User: How can a small helical protein hold on to a surface where greasy side chains lie next to charged lysines? The target is a Flavobacteriaceae protein of the polyketide cyclase / dehydrase and lipid transport family, possibly a single domain, and the design is an 81-residue minibinder.

Target sequence: MTKLKAPLQLDQKIIINASVEEVWEVFNDQSLLTKWTQDVQNSKFDEKMASPGQLRRNECIVNGKKGTIETRCVDMKGKDRAEFIVERDSFGMTKMLVDMSFASELRKVSDEKTEFSMLSHYTPKNLLLKLMNPFIQKKMGKEVEIMLNGLKNYIEKGETNKLNPMNN

Starting binder: SLALLREIDRLDDLILDQAMKVFEYVDYMEPADKAEVKRLVDKGFDNADDAKREIAAQKEFLQYLMDLHAKVKAKWEAANN

Expert: In general, it must cover the nonpolar groups while leaving the charges near water or a partner. All structures and binding outcomes here come from computer prediction, with nothing measured. The starting binder has no reliable placement on the target.

User: What comes of changing binder alanine 51 to proline?

Expert: Predicted affinity is far higher, and this mutant becomes the incumbent, the design on which further replacements are made. The binder now takes a defined position, although its Pro51, in helix 3, makes no lasting target contact. Proline may act by restricting the backbone, but contacts don't explain the gain.

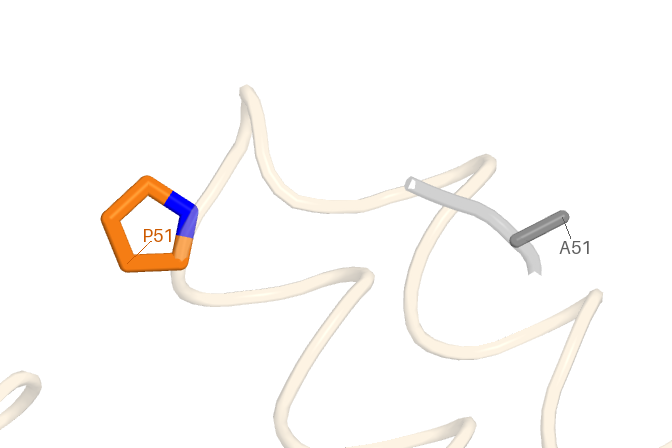
Alanine 51 to proline, with the old binder overlaid on the new pose and no target residue near enough to draw; close-ups show old side chains gray, new ones orange and target residues blue. The close-ups each come from a single predicted structure, whose polar contacts are dashed; a bond that most other predictions lack is treated as absent in the text.

User: What about isoleucine 15 to tyrosine, alanine 19 to threonine and phenylalanine 45 to asparagine?

Expert: Together they are predicted to weaken binding greatly. In the incumbent, Ile15 and Ala19 of helix 1 meet target Phe135 and Met132 respectively, while Phe45 of helix 2 covers target Pro134, Phe135 and Lys138. The mutant cannot be placed reliably, perhaps because all three replacements bring polar groups to a greasy surface.

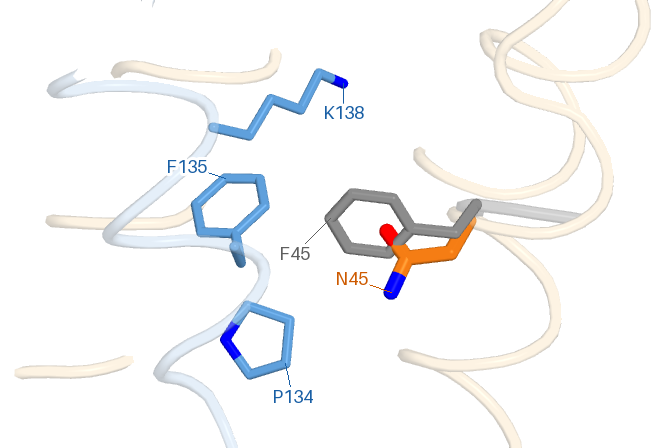
Phenylalanine 45 to asparagine, overlaid on the earlier pose beside target Pro134, Phe135 and Lys138.

User: And arginine 6 to isoleucine, leucine 16 to asparagine and lysine 38 to glutamine?

Expert: This set is expected to hurt badly. Binder Leu16 lay against target Lys139, while binder Arg6 only grazed target Asn167 and Asn168, and binder Lys38 brushed target Leu131. No dependable arrangement remains, and no single replacement can be blamed.

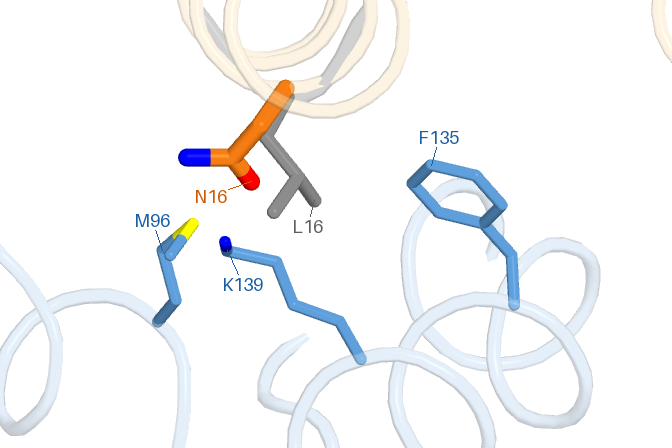
Leucine 16 to asparagine, overlaid on the earlier pose beside target Met96, Phe135 and Lys139.

User: How does phenylalanine 23 to asparagine fare?

Expert: It is predicted to strengthen binding and is carried forward. The helix 1 ring rested against target Lys125, Asn126 and Leu129. The smaller amide hydrogen-bonds to target Asn126 and touches Leu128 and Leu129, suggesting that a polar partner suits this spot. Binder Val26 also gains contact with target Leu128, and binder Lys38 settles against target Leu131.

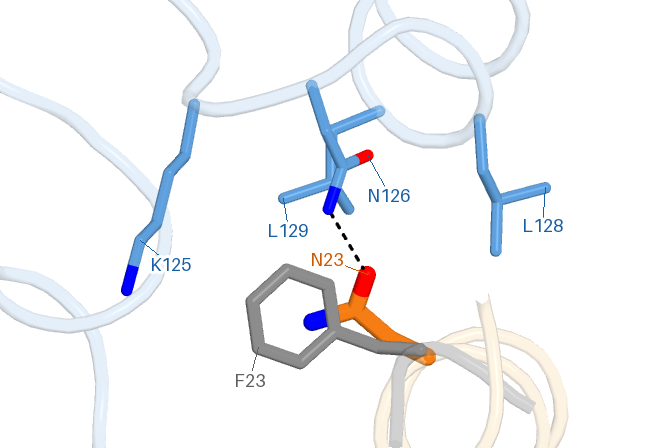
Phenylalanine 23 to asparagine, with target Lys125, Asn126, Leu128 and Leu129.

User: What about isoleucine 8 to valine, leucine 16 to methionine and phenylalanine 45 to proline?

Expert: Predicted affinity is much lower. Binder position 8 stays marginal, and Met16 adds contacts with target Met96 and Ile136, but binder Pro45 gives up target Pro134, Phe135 and Lys138. Losing the ring and putting proline in a helix is a plausible cause, though it isn't isolated.

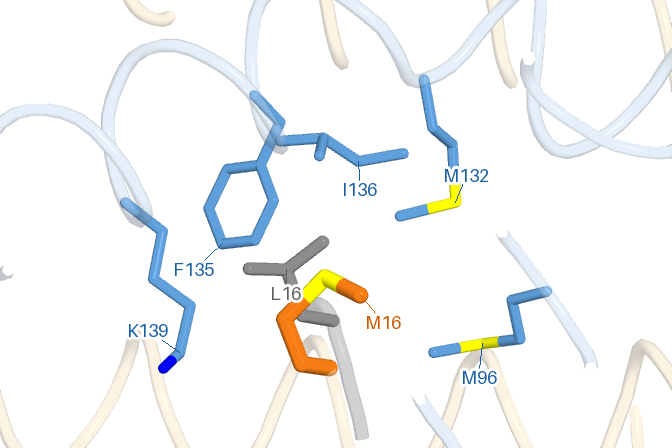
Leucine 16 to methionine, with target Met96, Met132, Phe135, Ile136 and Lys139.

User: What does isoleucine 15 to tyrosine do alone?

Expert: It is predicted to diminish binding sharply. Tyrosine still touches target Phe135, but binder Leu16 and Gln58 lose that ring. The bulkier side chain may disturb the fit around it.

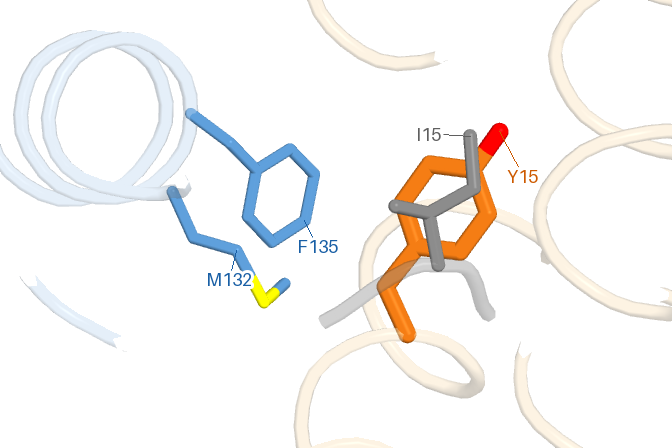
Isoleucine 15 to tyrosine, with target Met132 and Phe135.

User: And methionine 29 to arginine?

Expert: That is expected to hurt greatly. Met29, in a binder loop, leaned on target Leu128, whereas arginine finds no stable partner. The binder shifts, and its Val26 and Val37 also leave that leucine. A charge seems ill suited here, despite a new salt bridge from binder Asp27 to target Lys125.

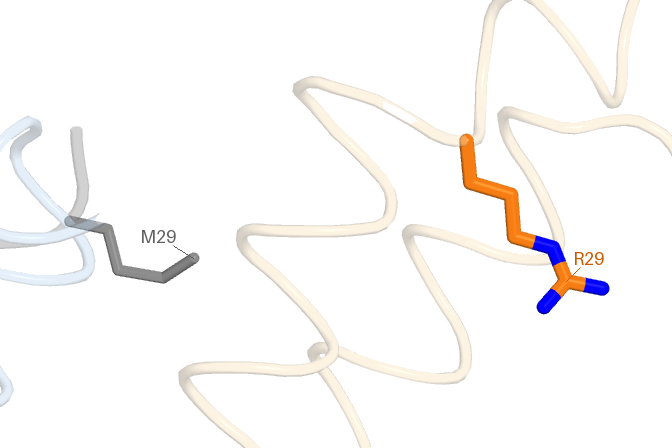
Methionine 29 to arginine, with the old binder overlaid on the new pose and no target residue within drawing range.

User: What happens with phenylalanine 61 to tyrosine?

Expert: Predicted affinity is far lower. From binder helix 3, Phe61 reached target Met132 and Phe135; tyrosine holds neither, and the binder moves. Its added hydroxyl is probably hard to accommodate among nonpolar neighbours.

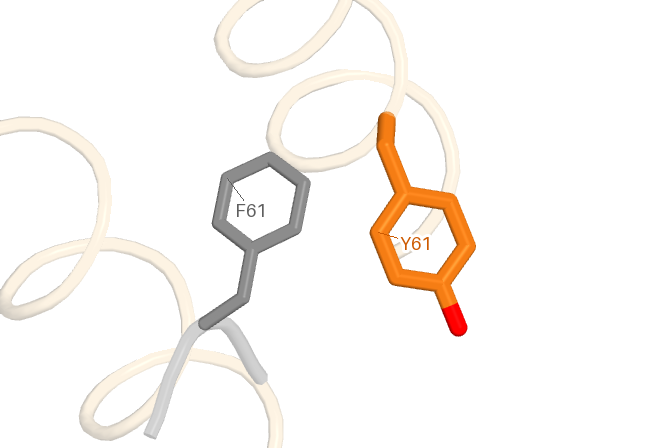
Phenylalanine 61 to tyrosine, with the old binder overlaid on the new pose and no target residue close enough to show.

User: How about aspartate 12 to proline?

Expert: This replacement is predicted to weaken binding. Proline keeps the contacts with target Phe135 and Lys138 but loses aspartate's salt bridges to target Lys138 and Lys142. The missing charge likely matters, and proline may also strain helix 1.

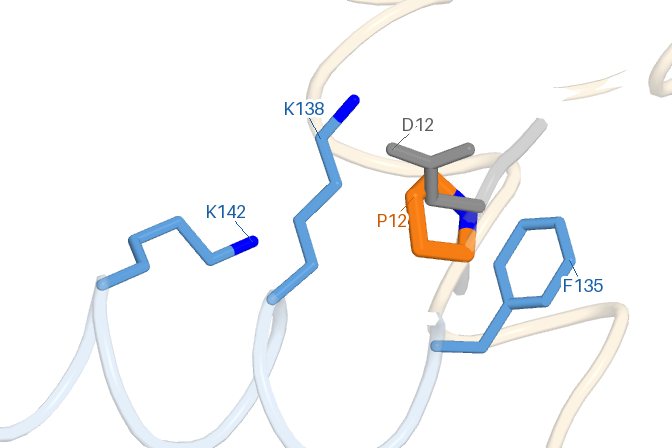
Aspartate 12 to proline, with target Phe135, Lys138 and Lys142.

User: And phenylalanine 45 to methionine?

Expert: Predicted affinity is lower. Methionine retains target Pro134 and Phe135 but no longer meets Lys138. A flexible chain apparently covers this patch less well than a broad ring.

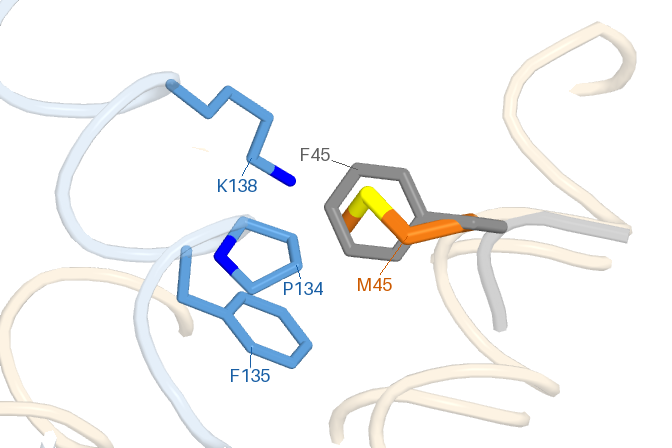
Phenylalanine 45 to methionine, with target Pro134, Phe135 and Lys138.

User: What does lysine 38 to methionine do?

Expert: It is predicted to diminish binding greatly. Both side chains reach from helix 2 to target Leu131, so the local contact doesn't explain the drop. Elsewhere, binder Asn23 loses target Leu129 and binder Val26 loses target Leu128.

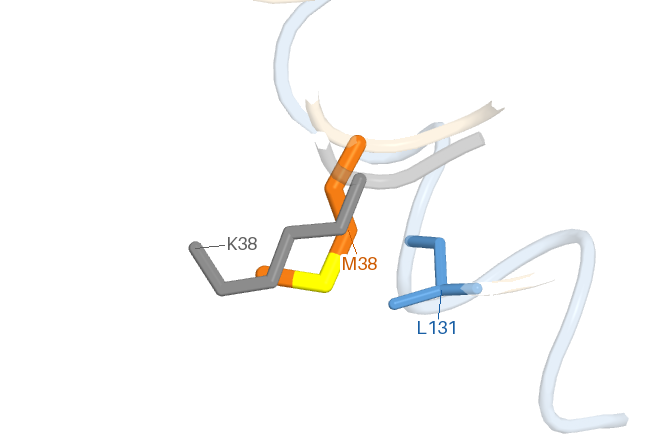
Lysine 38 to methionine, with target Leu131.

User: What about leucine 16 to glutamine, valine 22 to tryptophan and methionine 29 to tyrosine?

Expert: The combination is expected to hurt severely. Binder Leu16 lay against target Phe135 and Lys139, and binder Val22 and Met29 against target Leu128; the mutant has no trustworthy placement. Polarity at the first patch or crowding at the second could be responsible.

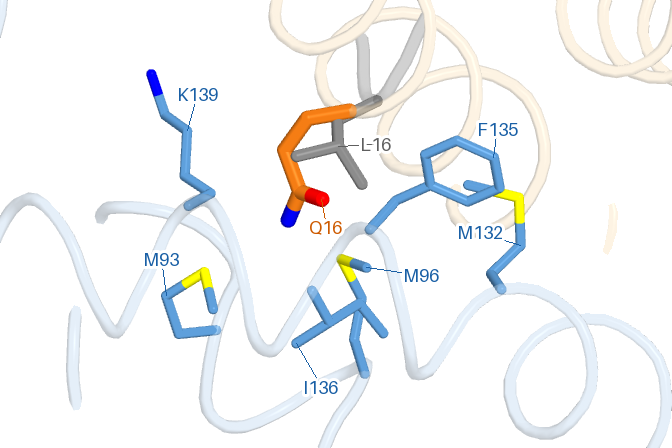
Leucine 16 to glutamine, with target residues including Met96, Phe135 and Lys139.

User: And glutamate 54 to methionine?

Expert: Predicted affinity is about unchanged, so the incumbent stays. A salt bridge from helix 3 to target Lys138 gives way to a glancing touch. It seems dispensable, perhaps because binder Asp12 also pairs with that lysine.

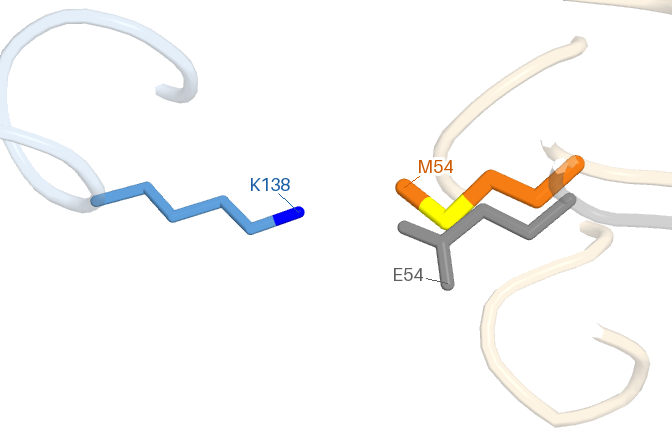
Glutamate 54 to methionine, with target Lys138.

User: How does glutamine 58 to tryptophan fare?

Expert: It is expected to make little difference and isn't kept. Either helix 3 side chain touches target Phe135. Binder Leu16 meanwhile trades target Phe135 for Met96, so gains and losses may cancel.

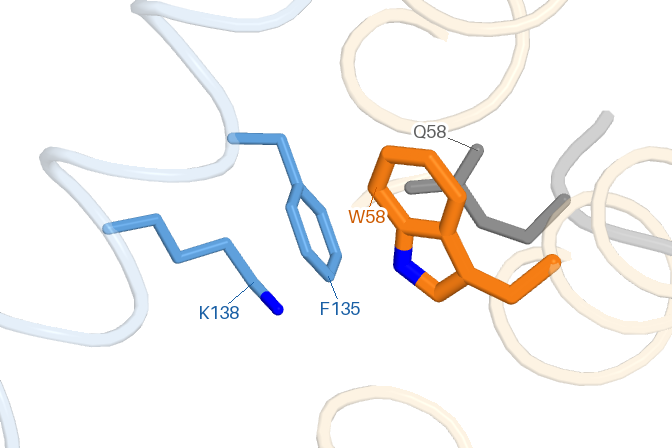
Glutamine 58 to tryptophan, with target Phe135 and Lys138.

User: What about lysine 34 to phenylalanine, glycine 44 to valine and methionine 66 to lysine?

Expert: These are predicted to boost binding, and the mutant becomes the incumbent. In binder helix 2, Lys34 met only target Leu127, whereas phenylalanine spans Leu127, Leu128 and Leu131. Binder Val44 reaches target Phe135, where glycine had no lasting contact, and binder position 66 has no steady partner either way. Broader nonpolar coverage is a reasonable explanation, but the credit belongs to the set.

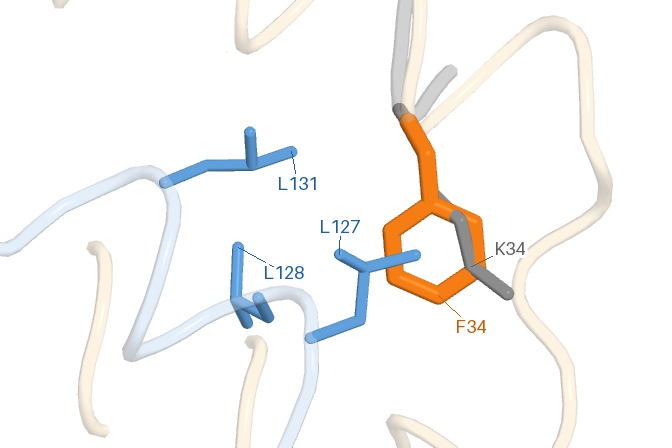
Lysine 34 to phenylalanine, with target Leu127, Leu128 and Leu131.

User: And isoleucine 8 to valine alone?

Expert: Predicted affinity is essentially the same, and the incumbent stands. Both helix 1 side chains merely skim target Lys138, so one carbon fewer probably matters little.

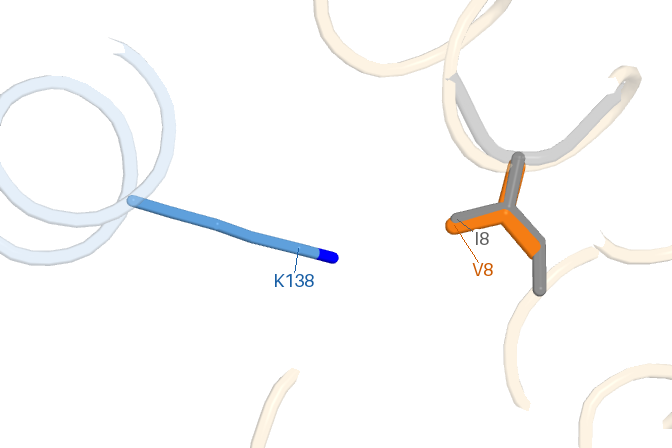
Isoleucine 8 to valine, with target Lys138.

User: Which design comes out best overall?

Expert: It combines alanine 51 to proline, phenylalanine 23 to asparagine, lysine 34 to phenylalanine, glycine 44 to valine and methionine 66 to lysine. Its predicted affinity is far higher than the starting binder's, and its interface is modelled with confidence.

Final binder: SLALLREIDRLDDLILDQAMKVNEYVDYMEPADFAEVKRLVDKVFDNADDPKREIAAQKEFLQYLKDLHAKVKAKWEAANN

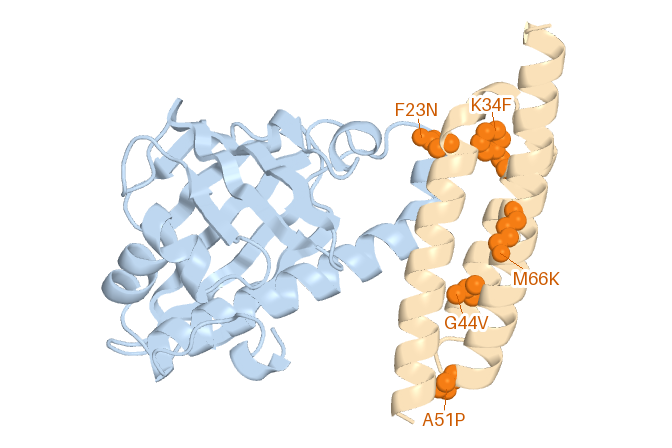
The final complex, with the target pale blue, the binder pale orange and side chains that differ from the start as orange spheres.

User: So what does this target want from a binder?

Expert: The predictions favor closely fitted nonpolar cover over two patches. Around target Met132, Pro134 and Phe135, the binder uses aromatic Phe45 and Phe61 with aliphatic Ile15, Leu16, Ala19, Val41 and Val44. Over target Leu127, Leu128 and Leu131, it uses Val22, Val26, Met29, Phe34 and Val37, plus Lys38, which is preferred to methionine for unclear reasons.

Beside these patches, they favor polar partners: binder Asn23 for target Asn126, and binder Asp12 for target Lys138. Binder Asp9 and Asp13 pair with target Lys142 and Lys139, though neither was varied. Binder positions 8, 54 and 58 tolerate the replacements tried.

The predictions argue against tyrosine at binder positions 15 and 61, arginine at 29, proline at 12, and giving up the ring at 45.